Scientist: The target is a DUF5329 family protein from Desulfocapsaceae: MKVFLLSLIFFATTTTNLAASENRANEEIDYLLNYISESGCTFIRNGKEYPSTKAAEHLQYKYGKVKNRIPDADTFIAKIASASSITRKQYEVQCGDERLPSGKWLKDALESFRLESRHS

The starting nanobody, numbered sequentially, is: QVQLVESGGGVVQPGRSLRLSCAASGSFSDALYTGWYRQAPGKQRELVASILTFDDETNYADSVKGRFTISRDNSKNTMYLQMNSLKPEDTAVYYCYASPGAGFNIGGDGSEHYWGQGTQVTVSS

Co-folded model of the target and the binder:
């Protein structure tokens, strides 16, 4: 009886942790897409400029093609939001005078979001 | 599930033009990218031109910019490569290409790329 209860506890704990991990991933990716969309920054893809709402729509489209292969927000940044999959050119963002790789910009935003979530 | 068939290759003199066509059995609108690659003897396959399905953004290899034009007719489910001012360096097998997903940057089951069988383009005197 005790051994059977321990097996149920491990099974239930594993299932709960997986569901919480998926919810966190969805929450963080939704945050990043909104962070892009609401930024008002200029986004550069393959040498062409796009407004922030179009950049977010493009990344939502790209993500939708492979969503079930993206387990977390770090993978979303690395595989979806950092570079063109066909040209391999890095995506960039320009906010005022600052221009940097989109991947770094989003990593910094994700780190800030995670810190704020811990202190709330 | 997508079959791609190229046509329009041939032998031409330098400075002439060719137009390649690619017919698809599935819809090009389902792909993330469509485009053309080429492979010259003894070289790796290289991207020539691409269309991003999201907004029809086109990209070209530096070696073909200003000479080649990629286009797509969704009503005919056909993609084209207009090749002007052809050079001997353009001699290669040209492949039609489609990627239904992000493909290159995503680990997966390996099913994300569709290739045609290729059409030979030879530019020589």
């Amino acid at each position: 009886m005790k051994v059977f209860l321990l097996s149920l506890i491990f099974f239930a704990t594993t299932t709960t942790n997986l569901a919480a991990s998926e919810n966190r991933a969805n929450e963080e990716i939704d945050y990043l897409l909104n962070y892009i969309s609401e930024s008002g920054c200029t986004f550069i893809r393959n040498g062409k400029e796009y407004p922030s709402t179009k950049a977010a729509e493009h990344l939502q489209y790209k993500y939708g093609k492979v969503k079930n292969r993206i387990p977390d927000a770090d993978t979303f940044i690395a595989k979806i939001a950092s570079a063109s999959s066909i040209t391999r050119k890095q995506y960039e963002v320009q906010c005022g005078d600052e221009r940097l790789p989109s991947g770094k910009w989003l990593k910094d935003a994700l780190e800030s979001f995670r810190l704020e979530s811990r202190h709330s | 599930q997508v079959q791609l068939v190229e046509s329009g290759g041939g032998v031409v003199q330098p400075g002439r033009s060719l137009r390649l066509s690619c017919a698809a059995s599935g819809s090009f609108s389902d792909a993330l990218y469509t485009g053309w690659y080429r492979q010259a003897p003894g070289k790796q396959r290289e991207l020539v031109a691409s269309i991003l399905t999201f907004d029809d953004e086109t990209n070209y290899a530096d070696s073909v910019k200003g000479r080649f034009t990629i286009s797509r007719d969704n009503s005919k489910n056909t993609m084209y490569l207009q090749m002007n001012s052809l050079k001997p360096e353009d001699t290669a097998v040209y492949y039609c290409y489609a990627s239904p997903g992000a493909g290159f940057n995503i680990g997966g089951d390996g099913s994300e790329h569709y290739w045609g069988q290729g059409t030979q383009v030879t530019v020589s005197s």

Colleague: All structures and binding changes here are computed predictions, not measurements.

Scientist: What does Ser29Leu + Phe104Trp + Gly108Ala do to the binder? In CDR1, Ser29 grazes target Tyr61; in CDR3, Phe104 rests on target Arg88 and Gly108 brushes Arg69.

Colleague: Predicted binding is about the same, so the start remains the running best. Trp104 lies against target Arg69, Ile70, Thr75 and Lys79, while Leu29 and Ala108 make little or no contact. The larger ring may simply trade one patch for another.

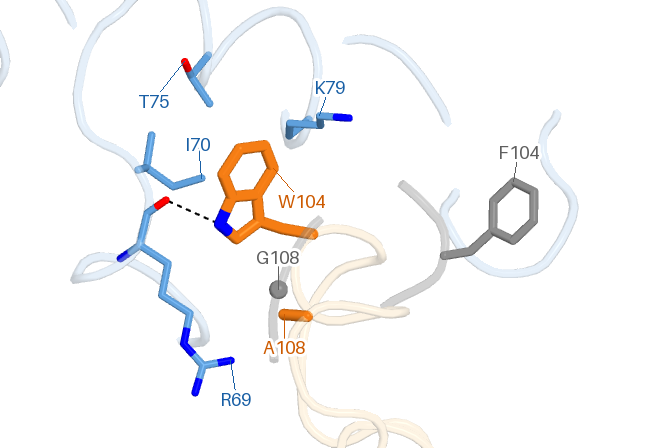
Phe104Trp + Gly108Ala near target Arg69, Ile70 and Lys79, with old side chains gray, new ones orange and target residues blue. Here and below, any dashes link polar atoms that lie close in one sampled model; the description keeps to bonds found in a majority of the models.

Scientist: And Asn59Lys + Asn105Ser? Asn59 in CDR2 touches target Asn46 and Thr87, and Asn105 has a backbone hydrogen bond with target Lys79.

Colleague: This is expected to be a far weaker binder, with no reliable pose. A lysine might be repelled by this basic surface, but either mutation could be responsible.

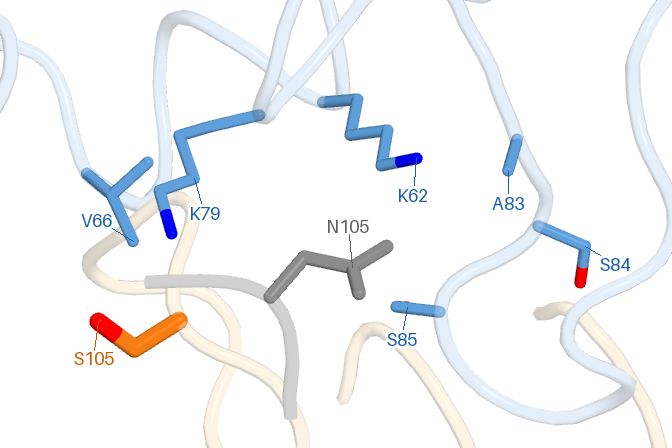
Asn105Ser overlaid on the earlier pose, near target Lys79 and Ser85.

Scientist: What about Ala31Val + Tyr33Ser + Gly108Thr? Tyr33 hydrogen-bonds to target Ser84 and leans on Ile86; the other two skim target Tyr61 and Arg69.

Colleague: Little change in binding is expected. Ser33 hardly reaches target Ile86, and Val31 and Thr108 stay peripheral. New contacts, including a hydrogen bond from binder Thr53 to target Tyr61, may offset the missing ring.

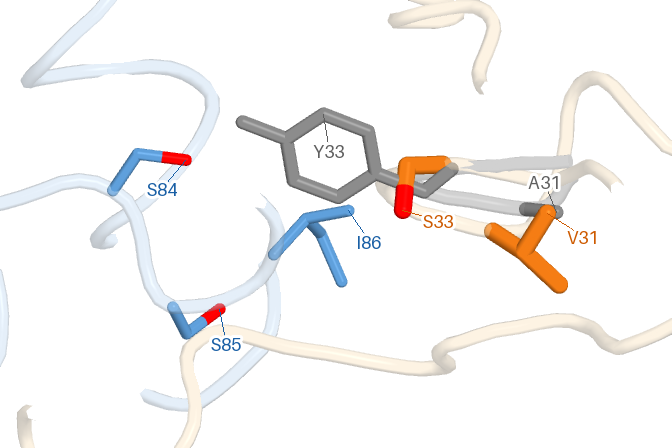
Tyr33Ser + Ala31Val with target Ser84, Ser85 and Ile86.

Scientist: How does Leu52Ile + Phe54Leu + Ile106Tyr fare? Leu52 meets target Arg45, Phe54 covers target Glu57, His58 and Tyr61, and Ile106 touches target Arg69 and Lys79.

Colleague: A much weaker binder is expected, and its placement is uncertain. Leucine may cover that helix less well than a flat ring, though the other changes in shape could matter too.

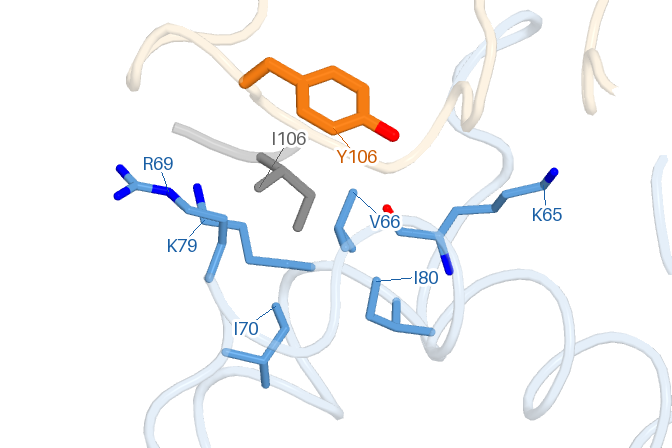
Ile106Tyr overlaid on the earlier pose, near target Arg69 and Lys79.

Scientist: Take Tyr33Leu + Phe104His, changing the rings against target Ile86 and Arg88.

Colleague: That is also expected to be a far weaker binder. No dependable pose emerges to explain why. Since serine was tolerated at binder position 33, losing the tyrosine is an incomplete explanation.

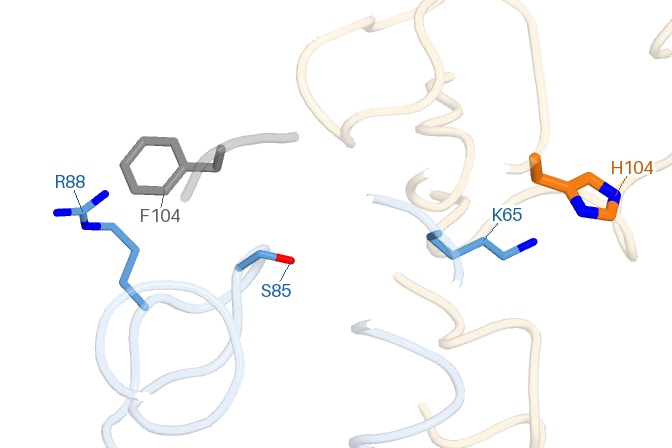
Phe104His overlaid on the earlier pose, near target Ser85 and Arg88.

Scientist: And Ala102Leu + Gly108Asp? Ala102 touches target Lys62 and Val66, with a backbone hydrogen bond to Ser85; Gly108 skims target Arg69.

Colleague: Predicted binding holds level. Leu102 contacts target Val66, Lys79 and Ile80, while Asp108 finds no stable partner. Extra hydrophobic contact may balance the lost hydrogen bond.

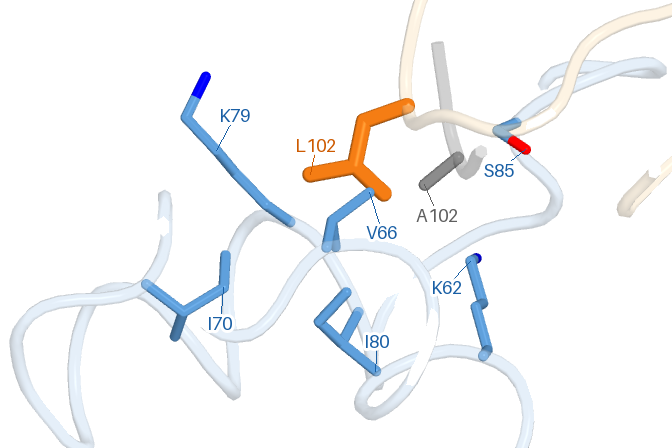
Ala102Leu with target Val66, Lys79 and Ile80.

Scientist: What of Ser29Asn + Phe54Asn + Asn105Glu? Ser29 and Phe54 face the target helix around Tyr61, and Asn105 holds target Lys79.

Colleague: It is expected to be a weaker binder. The pose shifts: Asn29 and Asn54 make backbone hydrogen bonds with target Lys65 and Tyr61, but Glu105 lacks a lasting contact. Asn54 covers less helix than the ring did, which may contribute.

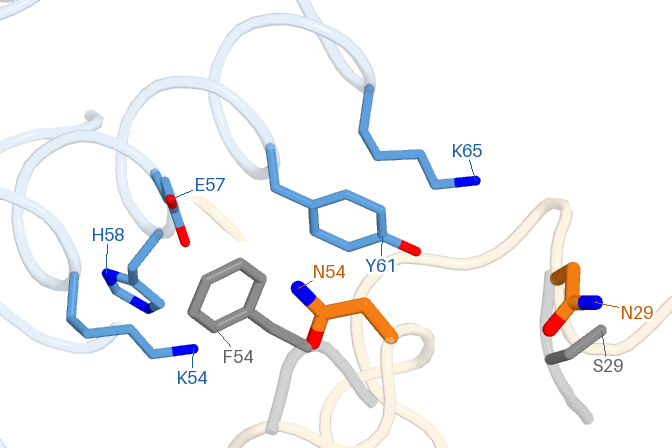
Phe54Asn + Ser29Asn with target His58, Tyr61 and Lys65.

Scientist: How about Tyr33Ile + Asp55Glu? Tyr33 contacts target Ser84 and Ile86, and Asp55 in CDR2 forms a salt bridge with target Arg45.

Colleague: Expect a much weaker binder, without a trustworthy pose. Glutamate keeps the charge, but its extra length may spoil the bridge. Its effect cannot be separated from Ile33's.

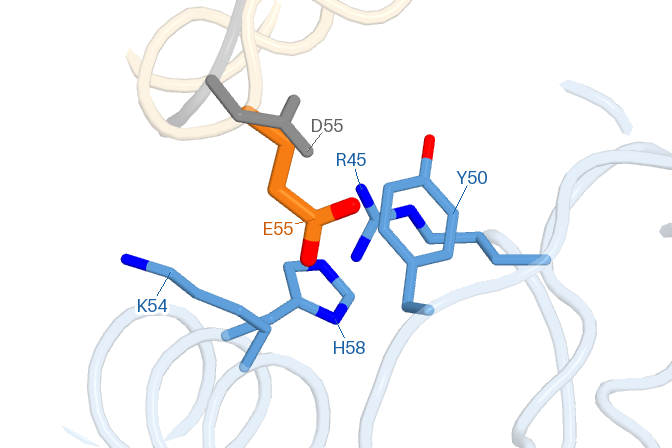
Asp55Glu overlaid on the earlier pose, near target Arg45 and Lys54.

Scientist: And Leu32Tyr + Gly108Asp? Leu32 in CDR1 sits against target Tyr61 and Lys62, with Gly108 beside target Arg69.

Colleague: This is expected to be a stronger binder and becomes the running best. Tyr32 keeps those contacts, adds target Lys65 and hydrogen-bonds to target His58, although binder Tyr33 loses its bond to target Ser84. Asp108 again has no stable partner. A ring with a polar tip plausibly suits this helix, but no variant isolates it.

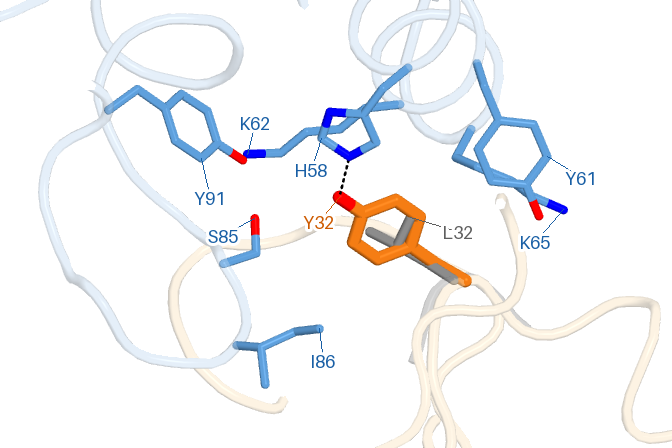
Leu32Tyr with target His58, Tyr61, Lys62 and Lys65.

Scientist: With both carried forward, what does Phe104Thr + Asp109Leu do? Phe104 now rests on target Lys79, and Asp109 in CDR3 has no regular contact.

Colleague: Binding is predicted to stay about level, so neither is kept. Thr104 only brushes target Ser85 and Arg88, while Leu109 gains a backbone hydrogen bond with target Arg69, perhaps an even exchange.

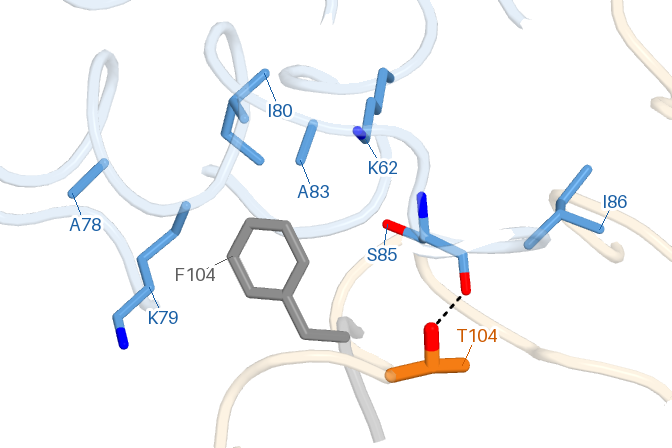
Phe104Thr with target Lys79 and Ser85.

Scientist: What about Thr58Leu + Pro100Gly? Thr58 has a backbone hydrogen bond with target Lys48, and Pro100 in CDR3 grazes target Lys65.

Colleague: It is expected to bind much like the running best. Leu58 retains the bond, as suits a backbone interaction, and Gly100 remains marginal. Gains and losses elsewhere appear to cancel.

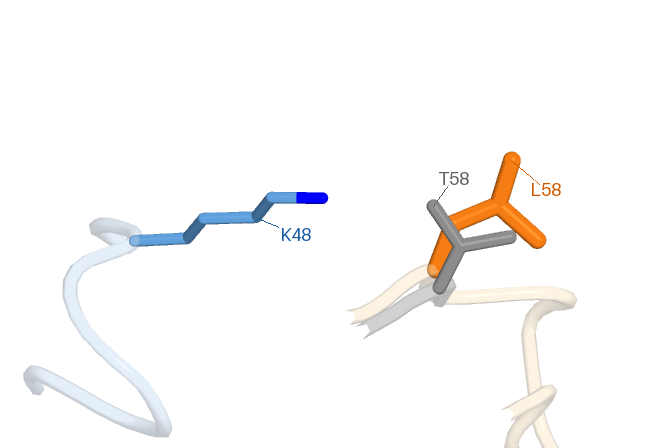
Thr58Leu with target Lys48.

Scientist: Consider Tyr33Gln + Leu52Gly + Phe54Ser. Tyr33 and Leu52 now both touch target Ile86, and Phe54 covers the target helix at His58.

Colleague: A far weaker binder is expected, with no convincing placement. Replacing three bulky side chains with polar ones or glycine probably removes too much hydrophobic packing.

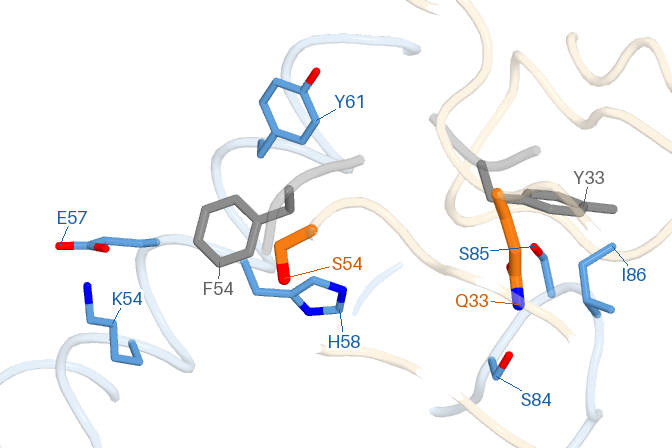
Phe54Ser + Tyr33Gln with target His58, Tyr61 and Ile86.

Scientist: And Asp55Glu + Asn59Asp + Asp109Gln? Asp55 pairs with target Arg45, Asn59 meets target Asn46 and Thr87, and Asp109 is unengaged.

Colleague: This too is expected to be a much weaker binder. Glu55 switches to target Lys54, close to the like charge of target Glu57. Asp59 scarcely reaches target Asn46, which loses its hydrogen bond with binder Glu57, and Gln109 stays free. Disruption of the CDR2 polar network is the likely cost.

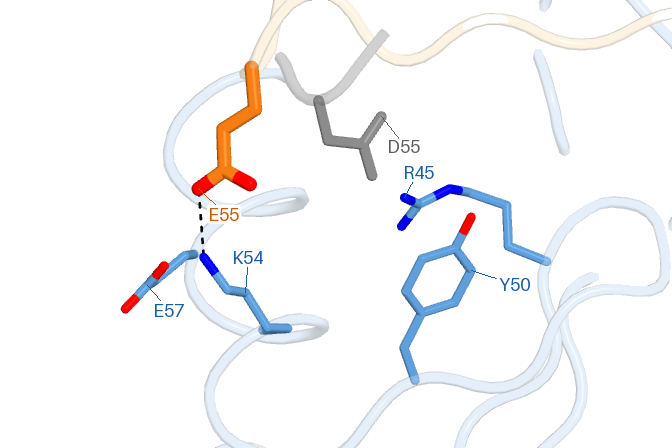
Asp55Glu with target Arg45, Lys54 and Glu57.

Scientist: How does Pro100Leu + Phe104Thr + Asp109Leu fare? Pro100 skims target Lys65, Phe104 lies on target Lys79, and Asp109 lacks a partner.

Colleague: A stronger binder is expected, and all three join the running best. Leu109 nestles against target Val66, Ile70, Arg69 and Lys79, and binder Asp108 forms a salt bridge with that lysine. Leu100 and Thr104 make only glancing contact. The same variant without Pro100Leu was neutral, so leucine there may let the loop seat Leu109 on this partly hydrophobic patch.

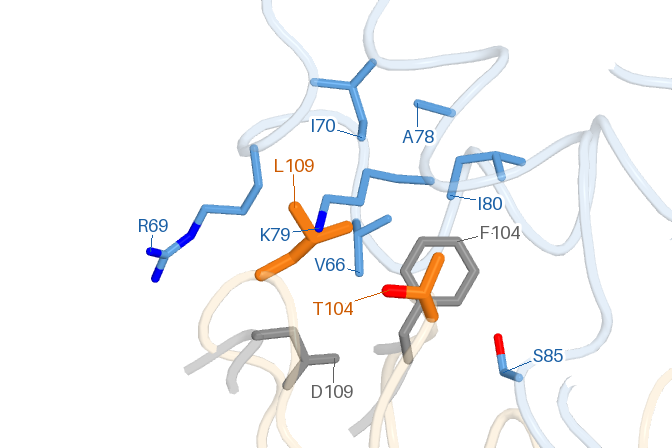
Phe104Thr + Asp109Leu with target Val66, Arg69, Ile70 and Lys79.

Scientist: What of Phe54Asp + Gly101Leu + Ser111Thr? Phe54 covers target Glu57, His58 and Tyr61, while the two CDR3 residues brush target Val66.

Colleague: It is expected to be a weaker binder. Asp54 hydrogen-bonds to target His58, Leu101 rests on target Val66, and Thr111 grazes target Arg69. Those contacts may not repay the loss of both the ring and binder Asp108's salt bridge.

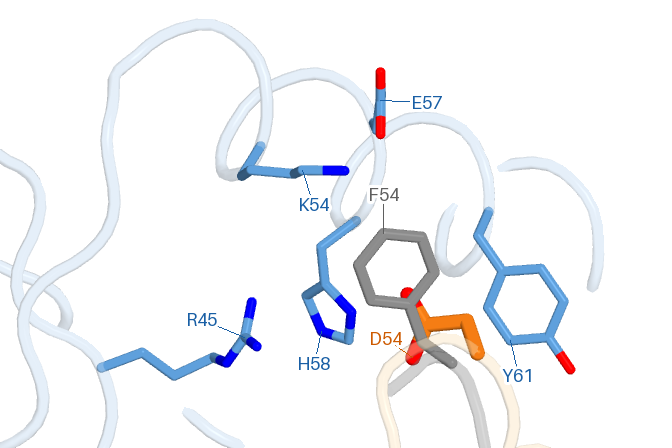
Phe54Asp with target Glu57, His58 and Tyr61.

Scientist: And Thr53Phe + Leu109Tyr? Thr53 in CDR2 just reaches target Tyr61, and Leu109 occupies the target patch around Val66 and Ile70.

Colleague: Weaker binding is predicted. Phe53 adds little contact. Tyr109 keeps target Arg69 and Lys79 but loses Val66 and Ile70, and binder Asp108's bridge disappears. The larger, more polar side chain probably fits less well.

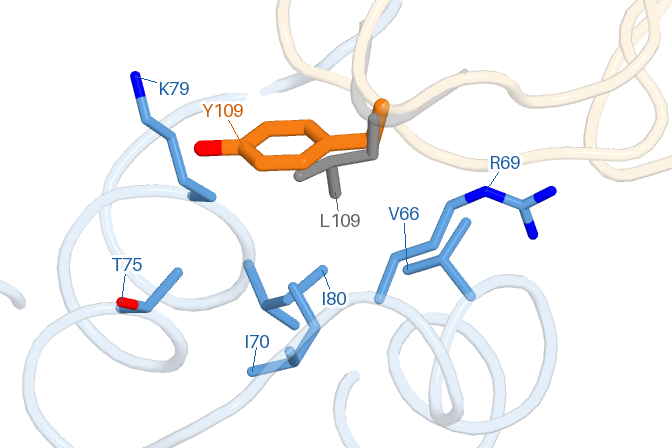
Leu109Tyr with target Val66, Arg69, Ile70 and Lys79.

Scientist: How about Tyr32Arg + Asn105Gln? Tyr32 lies along the target helix from His58 to Lys65, and Asn105 now hydrogen-bonds to target Arg88.

Colleague: This is expected to be a far weaker binder, and its pose is unresolved. Arginine beside target Lys62 and Lys65 could be repelled, though the longer Gln105 may also contribute.

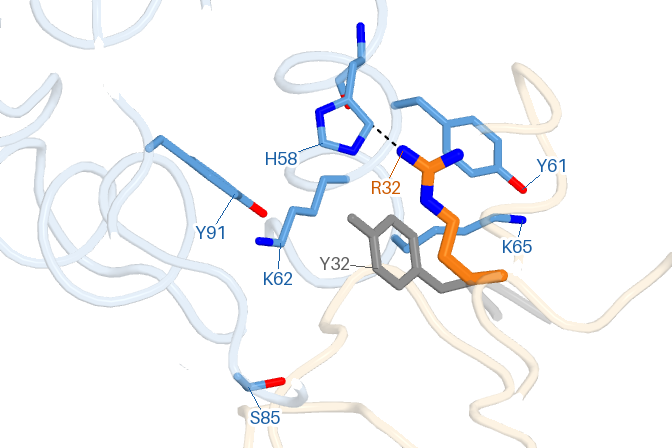
Tyr32Arg with target His58, Tyr61, Lys62 and Lys65.

Scientist: And Asp30Thr + Gly101Gln + Ser111Arg? Asp30 has a backbone hydrogen bond with target Lys65; the others lightly touch target Val66.

Colleague: Expect a weaker binder. Thr30 keeps the bond, Gln101 meets target Val66, and Arg111 skims target Arg69. Binder Leu109 loses target Val66, while binder Asn105 and Asp108 lose their hydrogen bond and salt bridge, suggesting that added bulk unsettles CDR3.

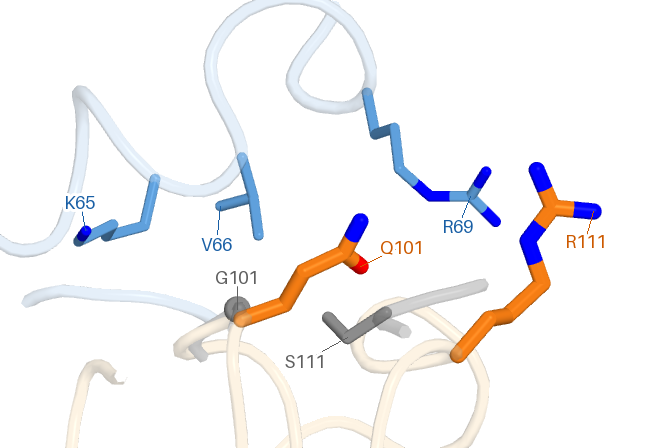
Gly101Gln + Ser111Arg with target Lys65, Val66 and Arg69.

Scientist: Which design comes out best overall?

Colleague: The one carrying Leu32Tyr + Pro100Leu + Phe104Thr + Gly108Asp + Asp109Leu. Its interface is confidently modelled, and it is expected to be a far stronger binder than the start: QVQLVESGGGVVQPGRSLRLSCAASGSFSDAYYTGWYRQAPGKQRELVASILTFDDETNYADSVKGRFTISRDNSKNTMYLQMNSLKPEDTAVYYCYASLGAGTNIGDLGSEHYWGQGTQVTVSS

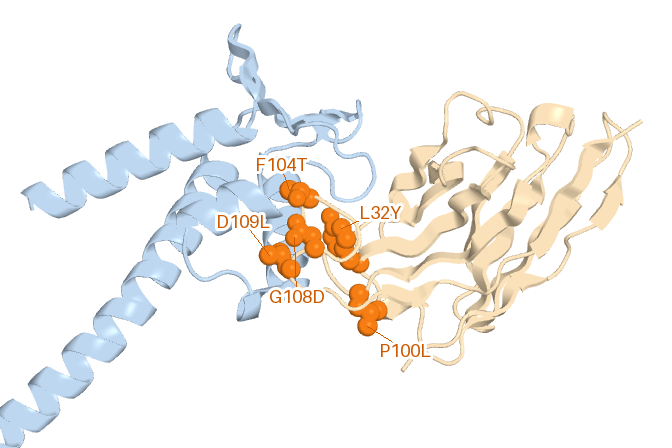
The final complex, with the target pale blue, the binder pale orange and side chains differing from the start as orange spheres.

Scientist: What does this target want from a binder?

Colleague: The predictions favor aromatic rings at binder positions 32 and 54, against the target helix around His58 and Tyr61, with Tyr33 and Leu52 on target Ile86. They also favor a precise polar network in CDR2: binder Asp55 and Glu57 pair with target Arg45, and binder Asn59 meets target Asn46 and Thr87. In CDR3, they favor Leu109 on target Val66 and Ile70, apparently helped by binder Leu100, with Asp108 engaging target Lys79 and Asn105 engaging target Arg88.

On the binder, they argue against lengthening Asp55, removing the Phe54 ring, replacing Asn59 or Asn105, placing a positive charge at position 32, and adding bulk at Gly101, Leu109 or Ser111. Those mutations all came in combinations, so each warning is an inference.